The site on C-factor from Sauria posed a problem in two kinds of chemistry. It offered the edge of a β-strand, whose backbone needed hydrogen-bond partners, flanked by largely nonpolar helical surfaces and by loops mixing aromatic, polar and charged groups. A binder had to pair with that edge while suiting the side chains on either side of it.

The target sequence was: MGLWVPGCSEVVAQRHLVPTHGRPYISNPSAITDAAKIVEGKLDGLGLNLLINNAAIYTPTASLATADAEDMISVYKTNTVGPMLMAQAFLPLLKKAAKESTEEGLSCSRAAIINISSIMGSIQKTPESFFKPVISYRCSKAALNMLTQCQALTYRAAGILCVALHPGWVKTDMGTQEAELTVDTSVRGLLSVLPILSEKHNGTLLNWKGQAIPW

The starting design, a 64-residue minibinder, was: MRRLRIVINLKASEGEDDGEAAPEEFIRDIDPEARLVFYERRPGFALGIFEDPEGREYIVILRL

Backbone model:
Amino acid sequence: MGLWVPGCSEVVAQRHLVPTHGRPYISNPSAITDAAKIVEGKLDGLGLNLLINNAAIYTPTASLATADAEDMISVYKTNTVGPMLMAQAFLPLLKKAAKESTEEGLSCSRAAIINISSIMGSIQKTPESFFKPVISYRCSKAALNMLTQCQALTYRAAGILCVALHPGWVKTDMGTQEAELTVDTSVRGLLSVLPILSEKHNGTLLNWKGQAIPW
Amino acid sequence: MRRLRIVINLKASEGEDDGEAAPEEFIRDIDPEARLVFYERRPGFALGIFEDPEGREYIVILRL
């Protein structure tokens, strides 16, 4: 699944979002470092303006009764450690873009890290959707939200904006699969939010309409 | 005159290993005018670079 739209909170109606259980995403630091070297060469001395972490996995039907330690570890590696390693590898290029820019504030056109996260990682909002417990996914996205805050506090002085975005979900309140958001609506919403992000959004979780979601 | 340079980190679906198709499908939903100008596959990832007529550069890293 290669869309801007994300993991399980968008799962019910989204194309390509039901990953098959059992294949762990491998967060290989060597592969990430190699990718960064290729990108650096292709940028021909210029920096990187925007890093978008959209790589996530969702394992189906995890509950506390059926929670599996290896599943929790695997999901965490992909959904949290992967974005951390990506940001770490691309940080020199993001800093370069921030220095190249004539802009003085935080913005996606200067230098930014966008972590595609989920409202399912919101501790405050979890009771509203716990009819789908999805423990491994929720824990991984809560950790990604915390990582985003840590990145925002750490990278602000370098001129790098860090924001977590929730791309939306499908409503199933009648026991049928009825999409509340299409993929197109979610992508358009997220693309509309990116240009408006600034200092006041640094270290926050927003939905595809640009509205704040509590931690 | 370079414009925005964007890296997008994606994850391959289980069993999916069709090279260029997944990055192209992803970019089509974001910027249908962007065209593939470079592709390379390495152990653990595939990398595609797309450019649009306005000079935006999308670098898709597909984690395998």

All structures and binding changes described here were computed, and none was measured in the lab.

In the starting model, the binder's first strand ran along the target's edge, with binder Arg5, Val7 and Asn9 making backbone hydrogen bonds to the target stretch from Asn49 to Ala55. The binder's other strands covered the target helix bearing Ala35, Ile38 and Lys42, while its own helix lay near the target's N-terminus. Each new design was made from the best one so far, the incumbent, and compared with it.

The first design carried E25I, at a glutamate in the binder's helix that had no lasting contact with the target. The variant was assessed, and the predicted verdict was inconsequential. Ile25 was no more engaged, although the binder shifted and picked up contacts elsewhere, including binder Val7 with target Val39. Neither charge nor hydrophobicity appeared to matter at a position outside the interface.

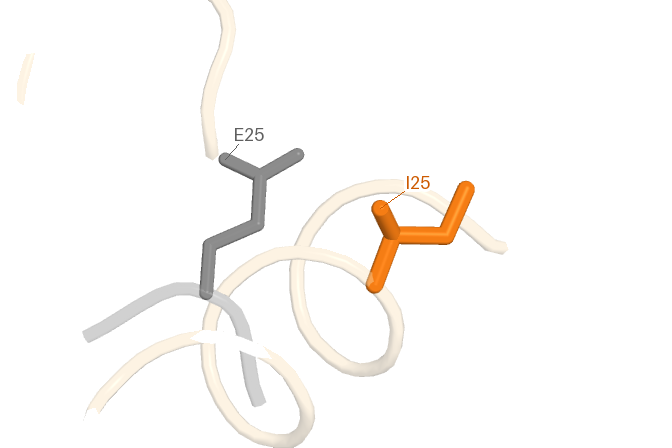
E25I is shown with the old binder laid onto the new pose, the old side chain gray and the new one orange; target residues, blue in these close-ups, were too distant to draw here. Dashes in these pictures mark polar contacts in a single prediction; the text follows the consensus of the predictions, so the two can differ.

G44P replaced a binder loop glycine that only grazed target Ala31. Relative to the incumbent, it made the design a far poorer predicted binder. Pro44 rested against Ala31, and the binder moved on the target. Glycine permits backbone angles that proline forbids, so the loop may have been distorted beside binder Phe45, which lay on the target helix.

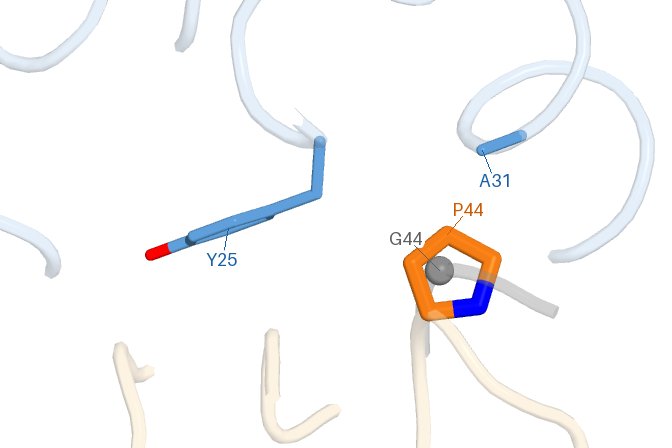
G44P is shown with target Tyr25 and Ala31.

L4Q put an amide in place of the binder leucine that lay against target Asn49 and Ser109. In the prediction, it seemed to leave complex formation about where the incumbent had it. Gln4 only brushed those residues, while in a shifted pose binder Ile30 reached target Leu3. The leucine's contact with these polar loop residues was probably worth little.

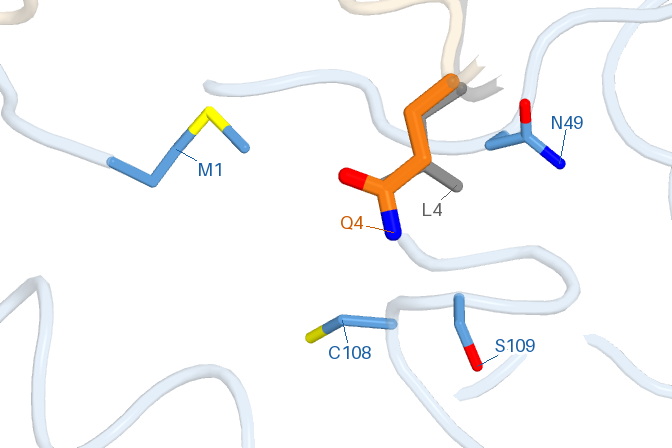
L4Q is shown with target Met1, Asn49, Cys108 and Ser109.

R2I/F38A changed binder Arg2, a loop residue with no stable partner, and Phe38, which leaned on target Lys42 from the second strand. Set against the incumbent, the variant's computed binding was found to be far inferior. Neither new residue held a contact, and the pose moved. Losing the ring against the lysine's aliphatic stem was a plausible cause, but the two replacements were never separated.

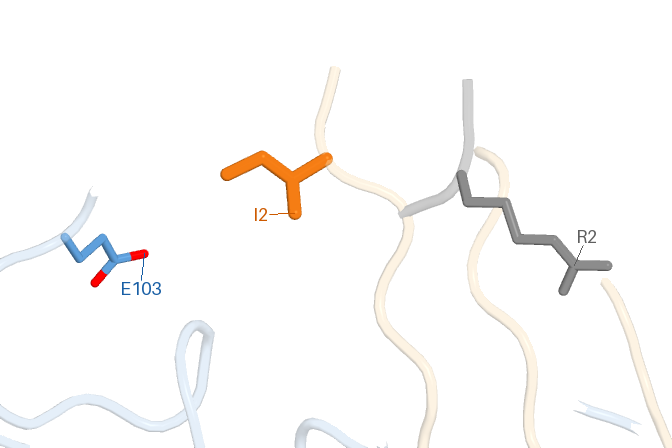
R2I is shown with target Glu103, the old binder laid onto the new pose.

I30L altered a binder helix residue that touched target Trp4 and Leu191. It left the design an equally good binder in the model. Leu30 kept Leu191 and let go of Trp4, suggesting that this tryptophan contact was dispensable.

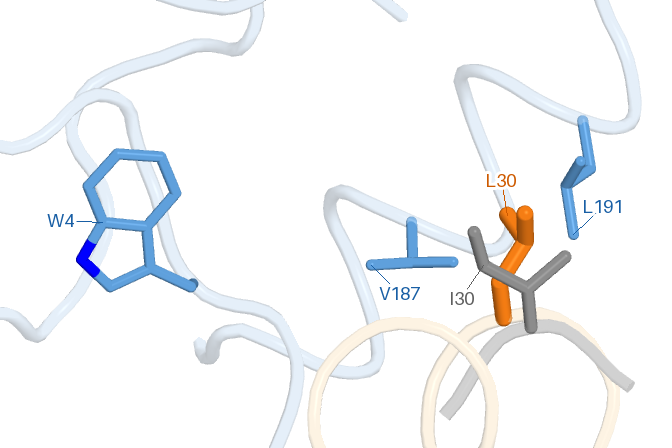
I30L is shown with target Trp4, Val187 and Leu191.

L4M returned to the binder leucine beside target Asn49 and Ser109. The variant was expected to be just as able to bind as the incumbent. Met4 retained Ser109 and exchanged Asn49 for target Leu50. With leucine, glutamine and methionine faring alike, the position looked permissive.

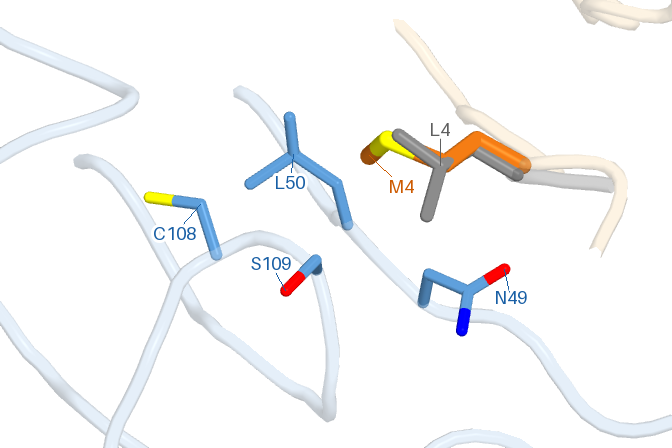
L4M is shown with target Asn49, Leu50, Cys108 and Ser109.

K11W replaced the lysine on the binder's first strand that rested on target Tyr25 and Ala55. On assessment, the predicted verdict was detrimental. Trp11 kept both partners and added target Ile26, Ala56 and Thr78, so the contacts alone did not explain the loss. A rigid indole may have suited this loop-rich region less well than a flexible, charged chain.

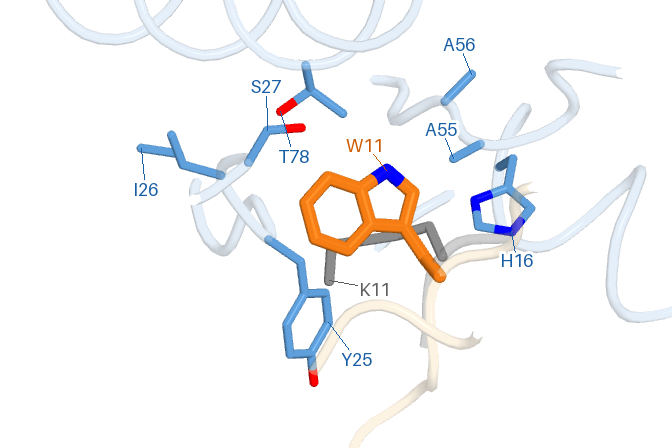
K11W is shown with target residues including Tyr25, Ile26, Ala55, Ala56 and Thr78.

F26I removed the ring with which the binder's helix met target Gly2, Leu3 and Trp4. Relative to the incumbent, it made an equivalent predicted binder. Ile26 had no persistent contact, and the binder resettled with its Val7 against target Val39. Either the ring had contributed little or the new pose made up for it.

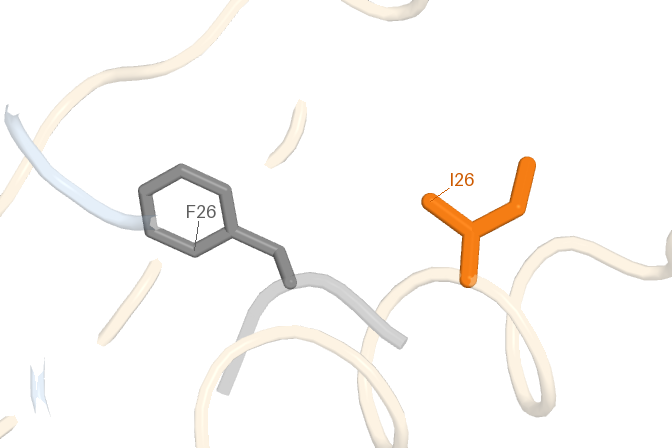
F26I is shown with the old binder laid onto the new pose and no target residue near enough to draw.

S13R lengthened a binder loop serine that skimmed target Arg23. Compared with the incumbent, it seemed to leave modelled complex formation unaffected. Arg13 made only glancing contact with target Leu17, Thr20 and Arg23, apparently finding no firm seat in this pose.

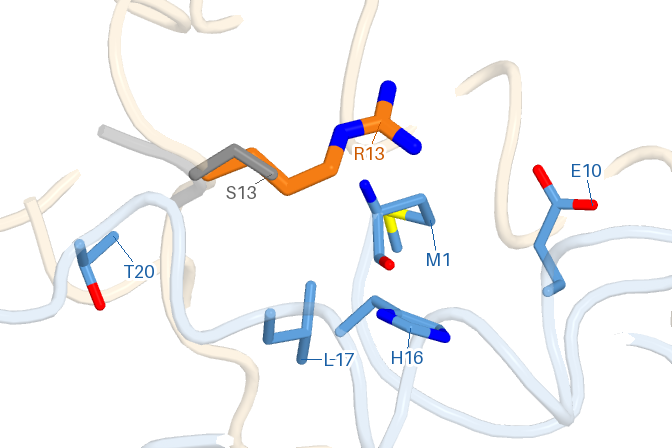
S13R is shown with target Met1, Glu10, His16, Leu17 and Thr20.

V7Y/G15Y introduced two tyrosines. Binder Val7 had sat against target Leu48, Leu51 and Phe90 while pairing its backbone with Leu50 and Ile52; binder Gly15 had lightly touched target Arg23. Set against the incumbent, the variant's predicted binding proved far inferior. The binder could not be placed reliably, so no new contacts could be read. A tyrosine crowding the valine's nonpolar niche could have pried the paired strands apart, though the loop replacement may have shared the blame.

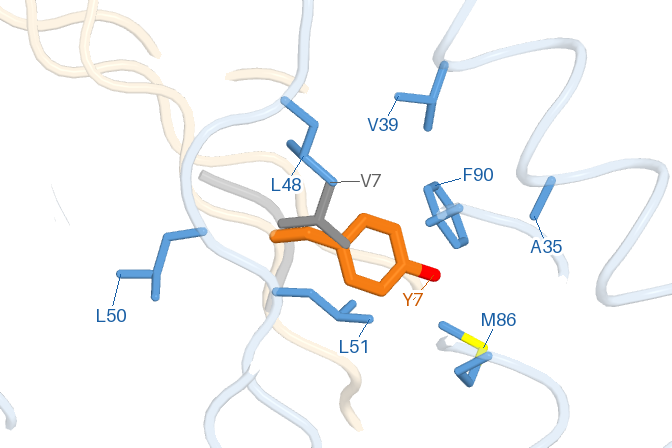
V7Y is shown with target residues including Val39, Leu48, Leu51, Met86 and Phe90.

R63V shortened the arginine on the binder's fourth strand, which hydrogen-bonded to target Tyr25 and lay against both Tyr25 and Ile32. It left the design a stronger predicted binder, and this became the incumbent. Val63 itself only grazed target Ala55. The pose shifted, however, and binder Asn9 traded its backbone pairing with target Asn54 for other hydrogen bonds to Asn54 and Ala55, while binder Leu10 and Ile61 lost some packing. The gain may have come from removing a charge from partly nonpolar surroundings, or from the reseated strand.

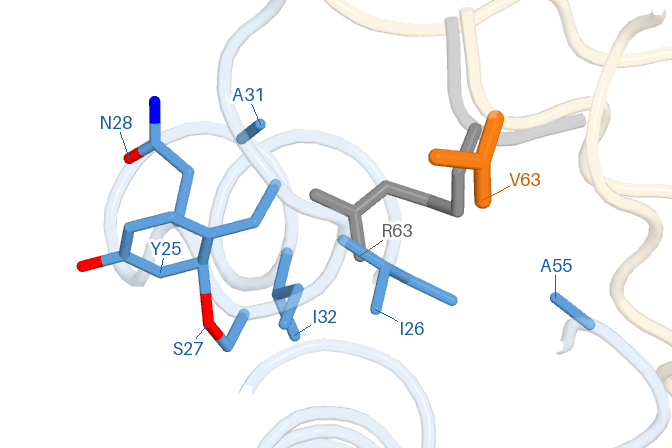
R63V is shown with target residues including Tyr25, Ile32 and Ala55.

L64W, made with Val63 in place, enlarged the binder's terminal leucine, which had no regular contact with the target. The variant was predicted to be less able to bind. Trp64 merely skimmed target Tyr25 and Asn28, and as the binder moved, its Asn9 reverted to the earlier pairing with target Asn54. The bulky ring may have undone part of the arrangement that accompanied R63V.

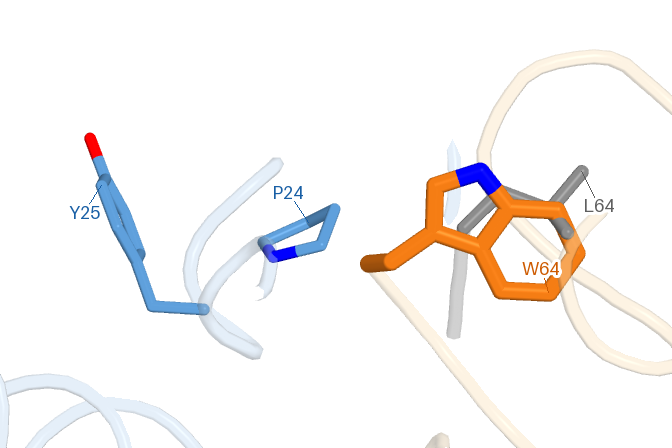
L64W is shown with target Pro24 and Tyr25, the old binder laid onto the new pose.

S13R/V63F changed binder Ser13, now without a steady partner, and Val63, in marginal contact with target Ala55. The computed verdict was beneficial, and both replacements passed into the new incumbent. Phe63 nestled against target Tyr25, Ile32 and Met86, a patch chemically suited to an uncharged ring, and binder Ile61 regained target Ala35. In the shifted pose, Arg13 hydrogen-bonded to the backbone of target Gln14 and lay along Val18 and Arg15, despite the latter's like charge. This design could not apportion the credit, but since S13R had been neutral on the starting design, any benefit from it probably depended on position 63 and the pose.

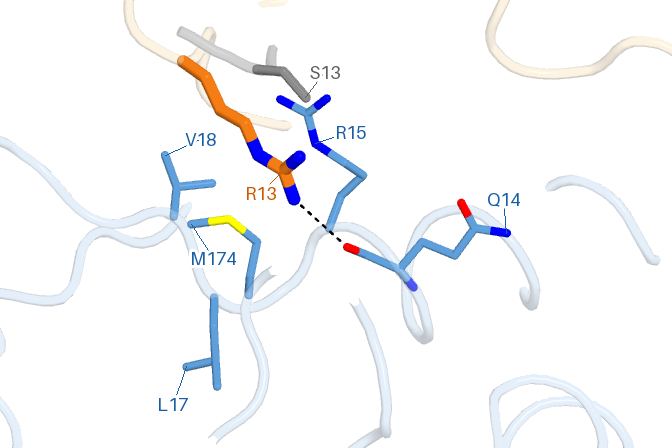
S13R is shown with target Gln14, Arg15, Leu17, Val18 and Met174.

R13A cut back the binder arginine that engaged target Gln14, Arg15 and Val18, leaving Phe63 in place. Relative to the incumbent, it made a poorer binder in the prediction. Ala13 managed only a faint contact with target Thr20. This isolated position 13 and suggested that, in this background, the arginine's reach and hydrogen bond outweighed any repulsion from target Arg15.

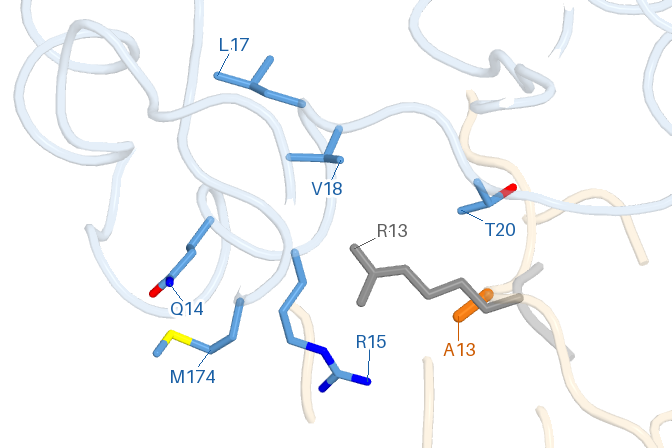
R13A is shown with target residues including Gln14, Arg15, Val18 and Thr20.

R3P replaced a binder loop arginine that just reached target Asn49. Against the incumbent, it seemed to leave predicted complex formation unchanged. Pro3 touched Asn49 just as lightly. Unlike the loop at position 44, this nearly terminal segment apparently accommodated a restricted backbone.

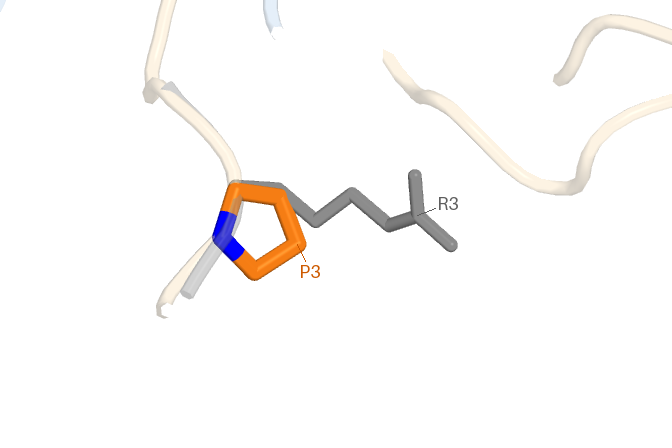
R3P is shown with no target residue near enough to draw.

L10H/G44R changed binder Leu10, in loose contact with target Val11, Arg15, Asn54 and Ala55, and binder Gly44, at the fringe of target Ala31. Set against the incumbent, the variant's modelled binding was found to be inferior. His10 hydrogen-bonded to target His16 and Asn54, Arg44 settled on Ala31, and further packing appeared elsewhere, but the backbone of binder Asn9 lost its hydrogen bond to Asn54. The histidine may have competed for that asparagine. Equally, position 44 may have needed glycine, as G44P had suggested; the two explanations could not be separated.

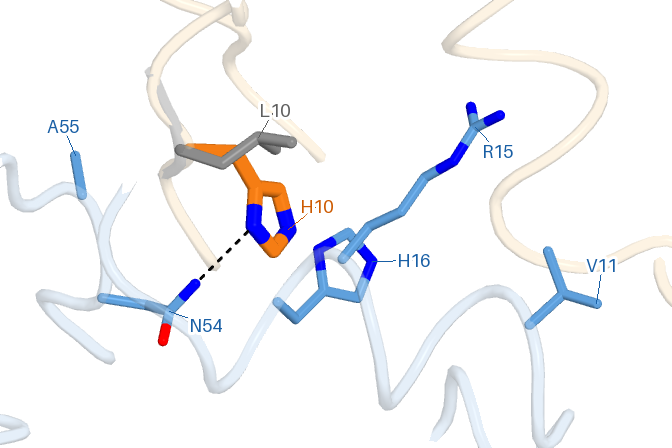
L10H is shown with target Val11, Arg15, His16, Asn54 and Ala55.

I6V trimmed a residue on the binder's first strand that touched target Trp4, Cys8 and Leu50. The variant was expected to remain just as able to bind, and was not carried forward. Val6 kept Cys8 and Leu50 but no longer reached Trp4, which again appeared to be a minor partner.

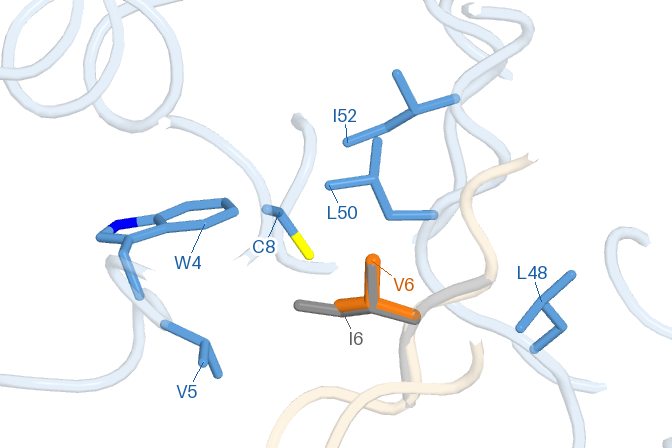
I6V is shown with target residues including Trp4, Cys8, Leu50 and Ile52.

The best design overall came from S13R/V63F and differed from the start by S13R/R63F. It was predicted to bind better than the starting design, with a confidently modelled interface.

Its sequence was: MRRLRIVINLKAREGEDDGEAAPEEFIRDIDPEARLVFYERRPGFALGIFEDPEGREYIVILFL

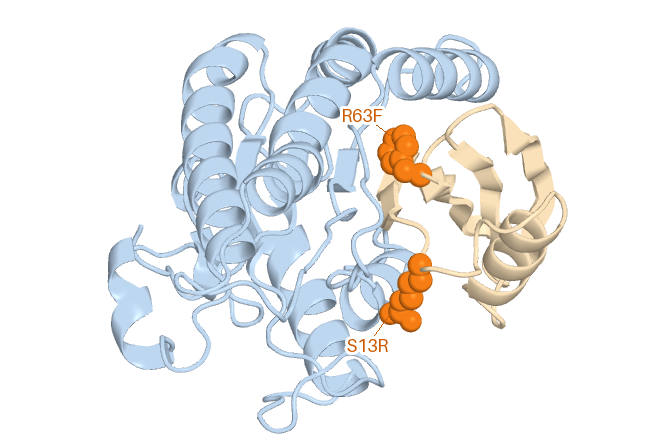
The whole final complex is shown with the target pale blue, the binder pale orange and the side chains that differ from the start as orange spheres.

Taken together, the predictions favored a binder whose first strand paired with the target from Asn49 to Ala55. On that strand, binder Arg5 added a salt bridge to target Glu100, a compact Val7 fitted among target Val39, Leu48, Leu51 and Phe90, and Asn9 hydrogen-bonded to target Asn53, Asn54 and Ala55. Aliphatic residues at binder positions 6 and 8 met target Cys8, with valine sufficing at 6. Binder Phe38, Phe45, Leu47, Ile49, Ile59 and Ile61 formed a nonpolar cover over the target helix from Ala31 to Lys42. Most of these positions were never varied, so their importance was inferred from the modelled structure.

The favored changes lay at the border of this core: an uncharged, nonpolar residue at binder position 63, best as phenylalanine accompanied by arginine at 13 reaching the backbone of target Gln14. The predictions disfavored tryptophan at 11 or 64, proline at 44 and alanine in place of Arg13. They also argued for keeping Val7, Leu10 and Phe38, though only through paired replacements. Binder positions 3, 4, 25, 26 and 30 tolerated what was tried without gaining from it. Extra contacts alone were a poor guide to predicted binding, which seemed to depend more on side chains that suited their patch while leaving the paired strand well seated.